Designing a nanobody against Replication factor A protein 3

The target is Replication factor A protein 3 from Scheffersomyces: MNAMSIRVDATRLQQFQGKVVRVMGRCELFNTNDMRGKLESNGPIPIKSPSQILEAGKNYEIIGRIGSGDDLTVQVYTMTELSDDFNLEVAKKLVDFVHKVPELFYTT

The starting nanobody, numbered sequentially along its chain: DVQLQASGGGSVQAGGSLRLSCVASQNVTDFALMGWYRQVPGSQRERVALIVVTKIIYAGSVEGRFTISRDNAKNSIYLQMNNLKPEDSAVYYCRALDIDTYWGQGTQVTVSS

This is the structural model for those sequences.
């Protein structure tokens, strides 16, 4: 069982299409009519969350699968609300760091 | 809703150039993806050139000949098409991905031998 998901932000969505990824970001909007929304995580990330509602203005860590075929929408599997004080700039730096030394965090 | 207005198509001889434009109804930095696709009758739309946040991706058949660019102040993207070939003839569509995908109206490009 693979217990570790690759951390990404918006700038890495295309690179990891089709993969299960971990994202930290702020929900910018969420439409409960179609259960779709957008996170801000060093850029915009479209999401669909078929069973879980996110609230605009709140911070989340989600695990989900990036679409394929030029569909960058992340389908949310699980989510955890983060503190309102969570520092998303630190989250950006974490993503940059783990991808500079992927051997320490991820195995291909 | 996002509205996309594509323009700049036309007829040219092989070896010629065209520049396509697509104006969006909102800030283009709001989109996770924006770019150009093309469709020949009887086929699915195929990717030509995309801007994915900070990365630019080209189809192999157009790399080196086409250049996509973005002007955030004008809410626009462009496709500069140089050294056009008859195989480039198609209807070109701009696309933007916000929470949903939006398509512009197509603009016809016709390249004659």

Every structure and effect on binding described here comes from computation, not experiment.

What happens when the nanobody's threonine 29 goes to valine, isoleucine 57 to phenylalanine and leucine 97 to isoleucine?

Prediction: Binding is weaker than for the starting design. Originally, Thr29 grazes target Pro44, Ile57 rests on target Gln14, and Leu97 in CDR3 lies against target Pro46 and Leu72. The variant has no reliable pose, and no single change can be blamed.

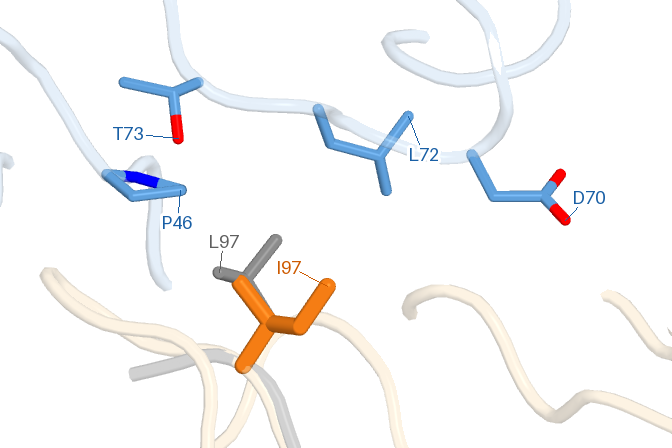
Leucine 97 to isoleucine, overlaid on the earlier pose near target Pro46 and Leu72, with the old side chain gray, the new one orange and target residues blue. Only one of the repeated predictions is pictured each time, with dashes for its possible hydrogen bonds; a bond that most other predictions lack is treated as absent in the text.

How does aspartate 30 to glutamate fare in CDR1?

Prediction: The modelled interaction gets weaker. Asp30 only brushes target Lys38 and Pro44. Glutamate keeps the charge and adds reach, but its placement is too uncertain to explain the loss.

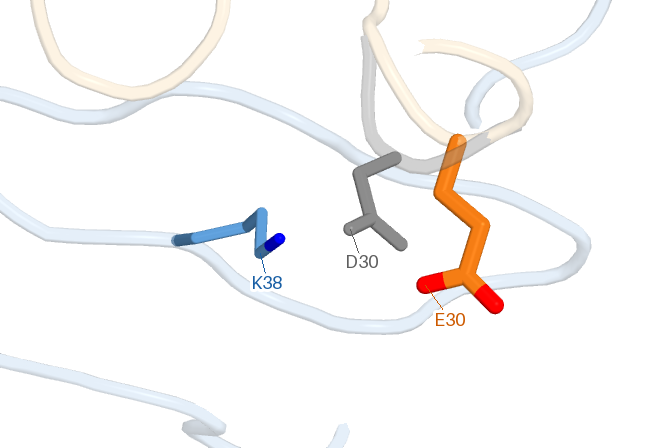
Aspartate 30 to glutamate, with target Lys38.

What about isoleucine 99 to aspartate in CDR3?

Prediction: This is expected to hurt. Ile99 packs against target Leu29 and Gly37 and makes a backbone hydrogen bond to target Arg36. No dependable pose emerges with aspartate, perhaps because a charge is costly to bury against that nonpolar patch.

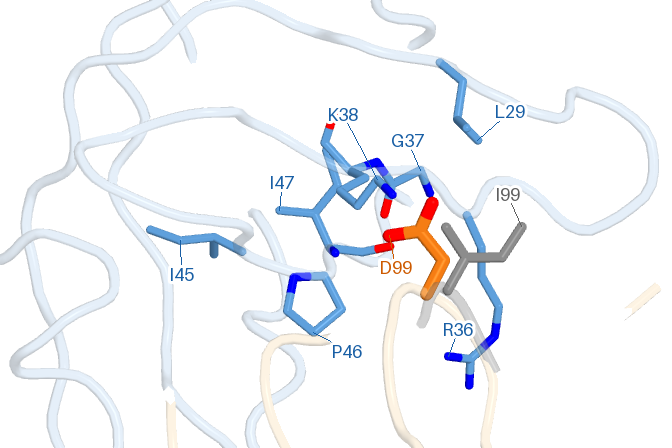
Isoleucine 99 to aspartate, overlaid on the earlier pose near target Leu29, Arg36 and Gly37.

What comes of valine 52 to leucine, valine 53 to tryptophan and leucine 97 to valine?

Prediction: The design comes out behind. Val52 and Val53 in CDR2 touch target Leu72 and Ala10, respectively. Enlarging both while shortening Leu97 may spoil a close fit, though the new contacts cannot be established.

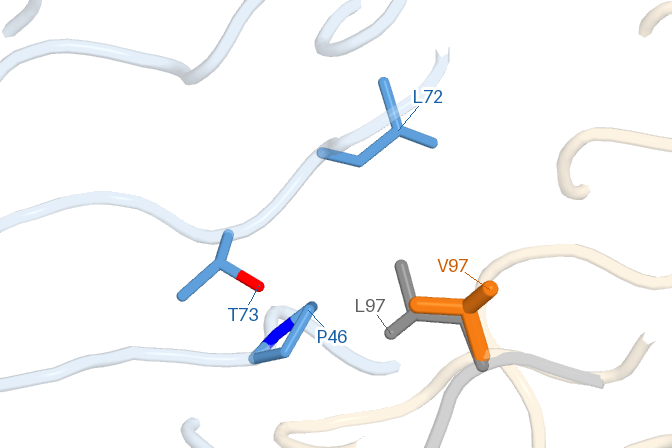
Leucine 97 to valine, overlaid on the earlier pose near target Pro46 and Leu72.

What does alanine 32 to tyrosine do in CDR1?

Prediction: Binding is weaker. Ala32 sets its methyl group against target Pro46. The tyrosine variant finds no convincing pose, which suggests too little room for a ring.

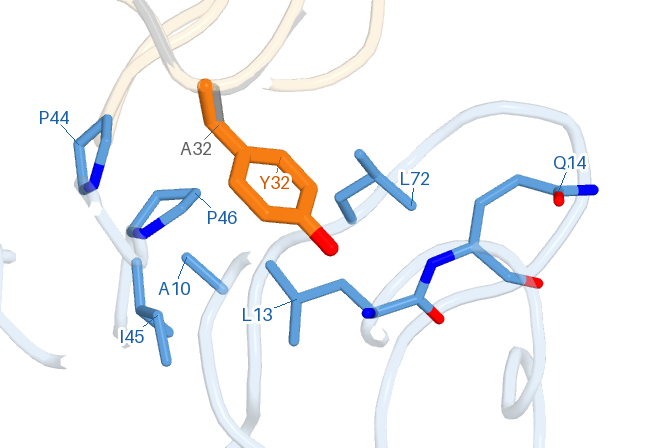
Alanine 32 to tyrosine, overlaid on the earlier pose near target Pro44, Pro46 and Leu72.

How does aspartate 98 to tyrosine play out in CDR3?

Prediction: The modelled interaction gets much stronger, and this design becomes the running best. Asp98 forms a salt bridge with target Lys38, whereas Tyr98 packs against both that lysine and target Leu29. Nanobody Asp30 takes over the bridge to Lys38, while Asp100 loses its bridge to target Arg36. The gain plausibly comes from covering the lysine's hydrocarbon stem with a ring while its charge still has a partner.

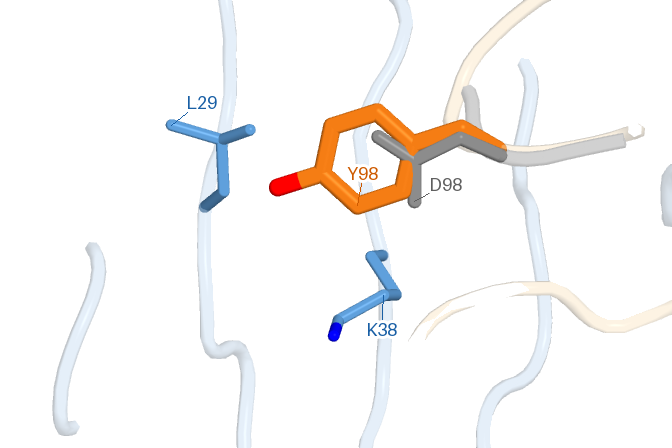
Aspartate 98 to tyrosine, with target Leu29 and Lys38.

With Tyr98 in place, what follows from aspartate 30 to tryptophan?

Prediction: Binding is far weaker. Asp30's salt bridge to target Lys38 disappears, and tryptophan merely skims Lys38 and target Pro44. Nanobody Val52 also loses contact with target Leu72. Since glutamate fell behind too, this position seems to favor the short acid specifically.

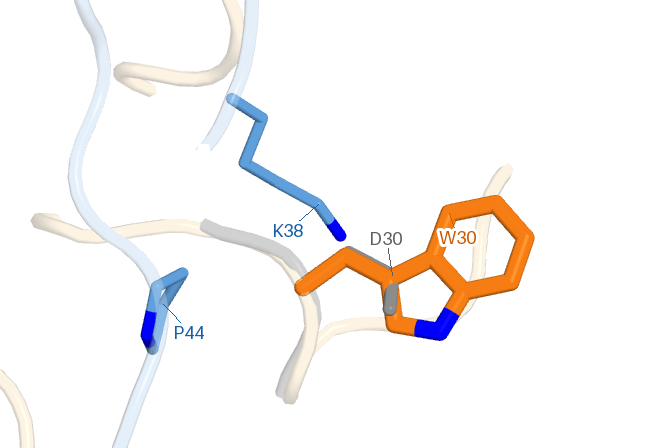
Aspartate 30 to tryptophan, with target Lys38 and Pro44.

What is the effect of alanine 32 to proline?

Prediction: It is expected to hurt badly. No trustworthy pose replaces the one with Ala32 against target Pro46. Proline restricts the backbone and removes its amide hydrogen, so loop shape may matter here alongside size.

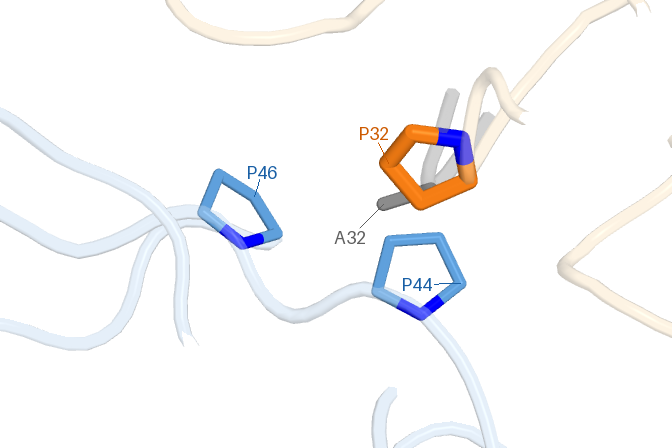
Alanine 32 to proline, with target Pro44 and Pro46.

Where does isoleucine 99 to threonine lead?

Prediction: The design comes out ahead and is the new running best. Thr99 keeps the packing on target Leu29 and Gly37 and the backbone hydrogen bond to target Arg36, so the contacts do not explain the gain. Unlike aspartate, threonine is uncharged and retains isoleucine's branching next to the backbone, which may preserve the fit.

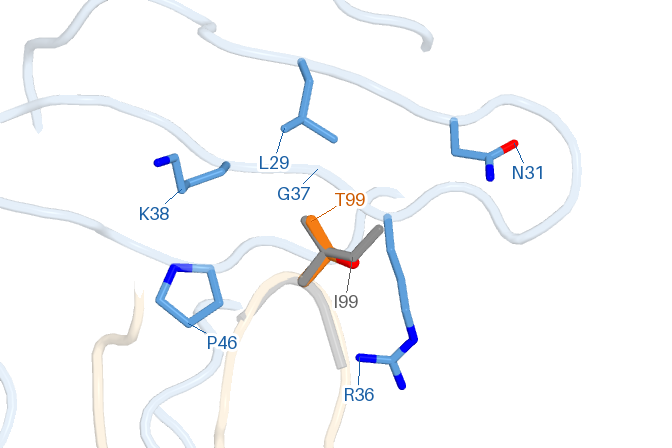
Isoleucine 99 to threonine, with target Leu29, Arg36 and Gly37.

What happens with alanine 32 to methionine, threonine 54 to histidine and isoleucine 57 to tryptophan?

Prediction: The modelled interaction gets much weaker. The original residues touch target Pro46, Thr11 and Gln14, respectively. All three replacements are larger, and the complex has no reliable arrangement. Crowding is plausible, but cannot be pinned on one position.

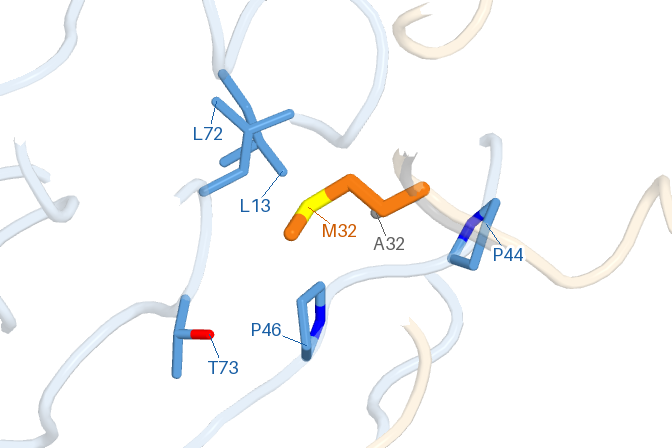
Alanine 32 to methionine, overlaid on the earlier pose near target Pro44, Pro46 and Leu72.

How do threonine 54 to glycine, aspartate 100 to glycine and threonine 101 to isoleucine fare together?

Prediction: Binding is stronger, and all three changes join the running best. Gly54 gives up threonine's contact with target Thr11. Asp100, which by now bridges to target Arg36 again, also sits near the like-charged target Asp34; glycine removes both the attraction and the repulsion and hardly touches Arg36. Ile101 packs against target Asp71, where threonine had no lasting contact.

Elsewhere, nanobody Leu33, Val53 and Leu97 gain contacts with target Asp70, Pro44 and Asp71, respectively, while Tyr98 leaves target Leu29. The nanobody may be settling into a better fit, but the credit belongs to the group.

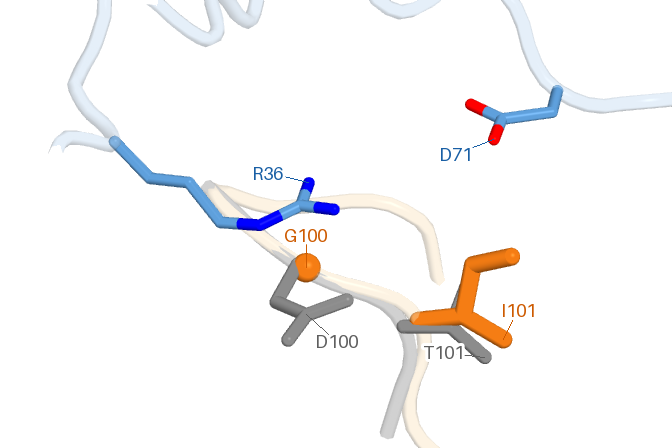
Aspartate 100 to glycine and threonine 101 to isoleucine, with target Arg36 and Asp71.

What does valine 28 to isoleucine do in CDR1?

Prediction: The change is harmless but brings no clear gain, and it is not kept. Neither side chain makes steady contact with the target, which probably explains the indifference.

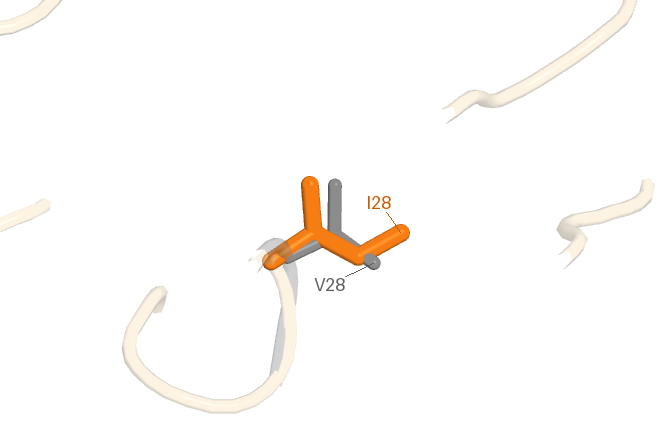
Valine 28 to isoleucine, with no target residue near enough to draw.

What about phenylalanine 31 to tyrosine, leucine 50 to phenylalanine and leucine 97 to arginine?

Prediction: This design falls far behind. In the running best, Phe31 grazes target Pro44, Leu50 rests on target Asp70, and Leu97 fits against target Pro46, Asp71 and Leu72. The variant cannot be placed with confidence. A charge against the nonpolar proline and leucine is one possible cause, though the other changes may contribute.

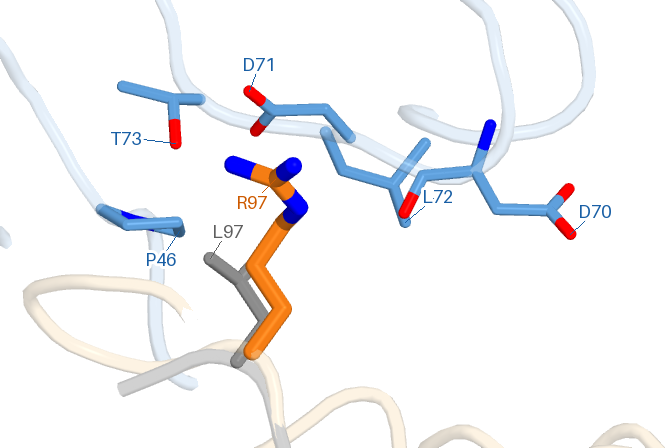
Leucine 97 to arginine, overlaid on the earlier pose near target Pro46, Asp71 and Leu72.

What results from threonine 29 to valine, leucine 50 to asparagine and arginine 95 to tyrosine?

Prediction: The set is very harmful. Thr29 is peripheral, but Leu50 and Arg95 both pack against target Asp70, and Arg95 hydrogen bonds to its backbone. With no credible new pose, a reasonable guess is that replacing both disrupts the nanobody's hold on this acidic loop.

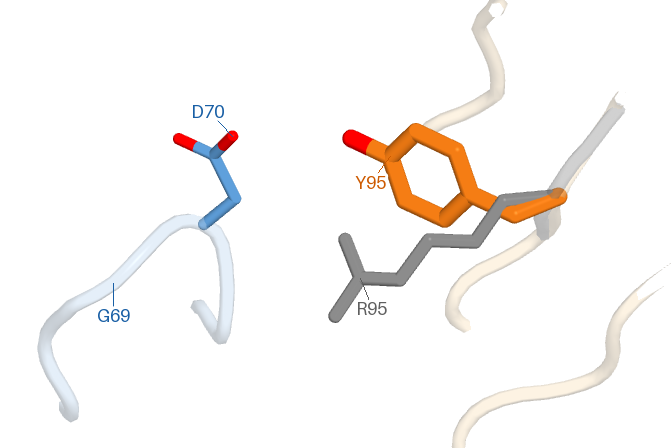
Arginine 95 to tyrosine, overlaid on the earlier pose near target Gly69 and Asp70.

How does threonine 29 to arginine turn out?

Prediction: Binding is about the same, so the running best stands. Arginine, like threonine, only brushes target Pro44. A position at the rim can apparently accept a long, charged side chain without profiting from it.

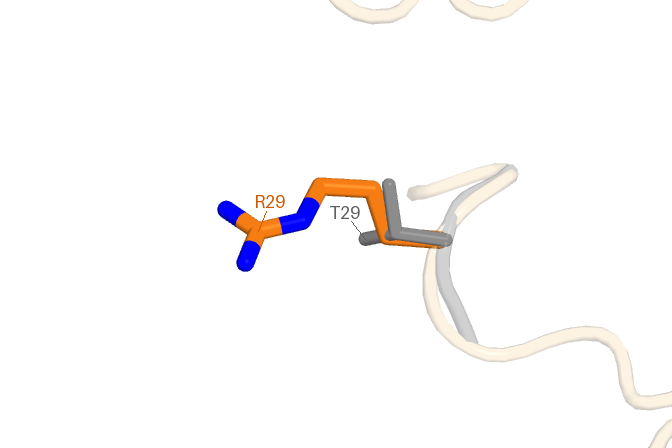
Threonine 29 to arginine, with no target residue near enough to draw.

What happens with threonine 29 to tryptophan, leucine 97 to serine and threonine 99 to aspartate?

Prediction: The modelled interaction gets far weaker, and the pose is uncertain. Serine has little surface to replace Leu97's packing on target Pro46 and Leu72, and aspartate, already unfavorable alone, again brings a charge beside target Leu29. Either could matter, as could the bulky Trp29 at the rim.

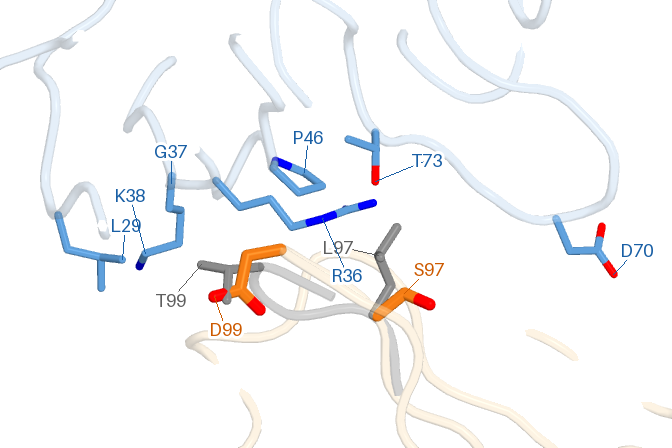
Leucine 97 to serine and threonine 99 to aspartate, overlaid on the earlier pose near target Leu29, Arg36 and Pro46.

The best design overall carries threonine 54 to glycine, aspartate 98 to tyrosine, isoleucine 99 to threonine, aspartate 100 to glycine and threonine 101 to isoleucine. Its interface is confidently modelled, and its predicted binding is far stronger than at the start.

Its sequence is: DVQLQASGGGSVQAGGSLRLSCVASQNVTDFALMGWYRQVPGSQRERVALIVVGKIIYAGSVEGRFTISRDNAKNSIYLQMNNLKPEDSAVYYCRALYTGIYWGQGTQVTVSS

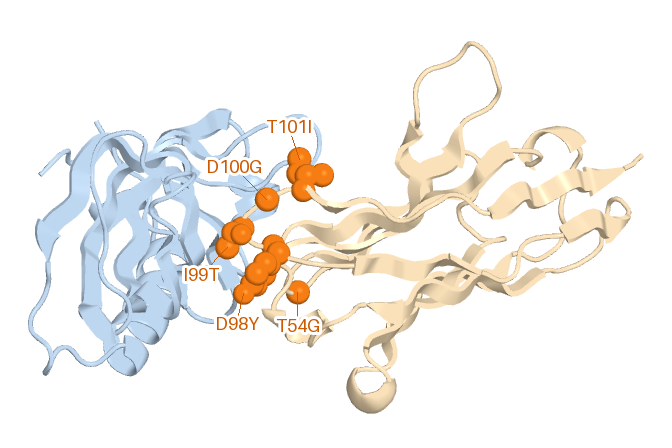
The final complex, with the target pale blue, the nanobody pale orange and the changed side chains as orange spheres.

What does this target want from a binder?

The predictions favor compact nonpolar side chains against target Pro46 and Leu72, supplied by nanobody Ala32, Leu33, Val52 and Leu97. Target Asp70 is held by a salt bridge from Arg47, hydrogen bonds from Tyr37 and Arg95, and packing from Leu33 and Leu50. In CDR2, Val53 covers target Ala10, Thr11 and Pro44, while Lys55 and Ile57 meet target Gln14.

Around target Lys38, the predictions favor an aromatic ring at nanobody position 98 with aspartate at 30, and a small, uncharged threonine at 99 beside target Leu29. Glycines at 54 and 100 and isoleucine at 101 are favored as a set.

They argue against bulk or proline at nanobody position 32, a negative charge at 99 and replacing Asp30. Every design that replaces Leu97 or enlarges CDR2 residues also falls behind, though always with other changes present. The substitutions tried alone at peripheral positions 28 and 29 offer no predicted benefit.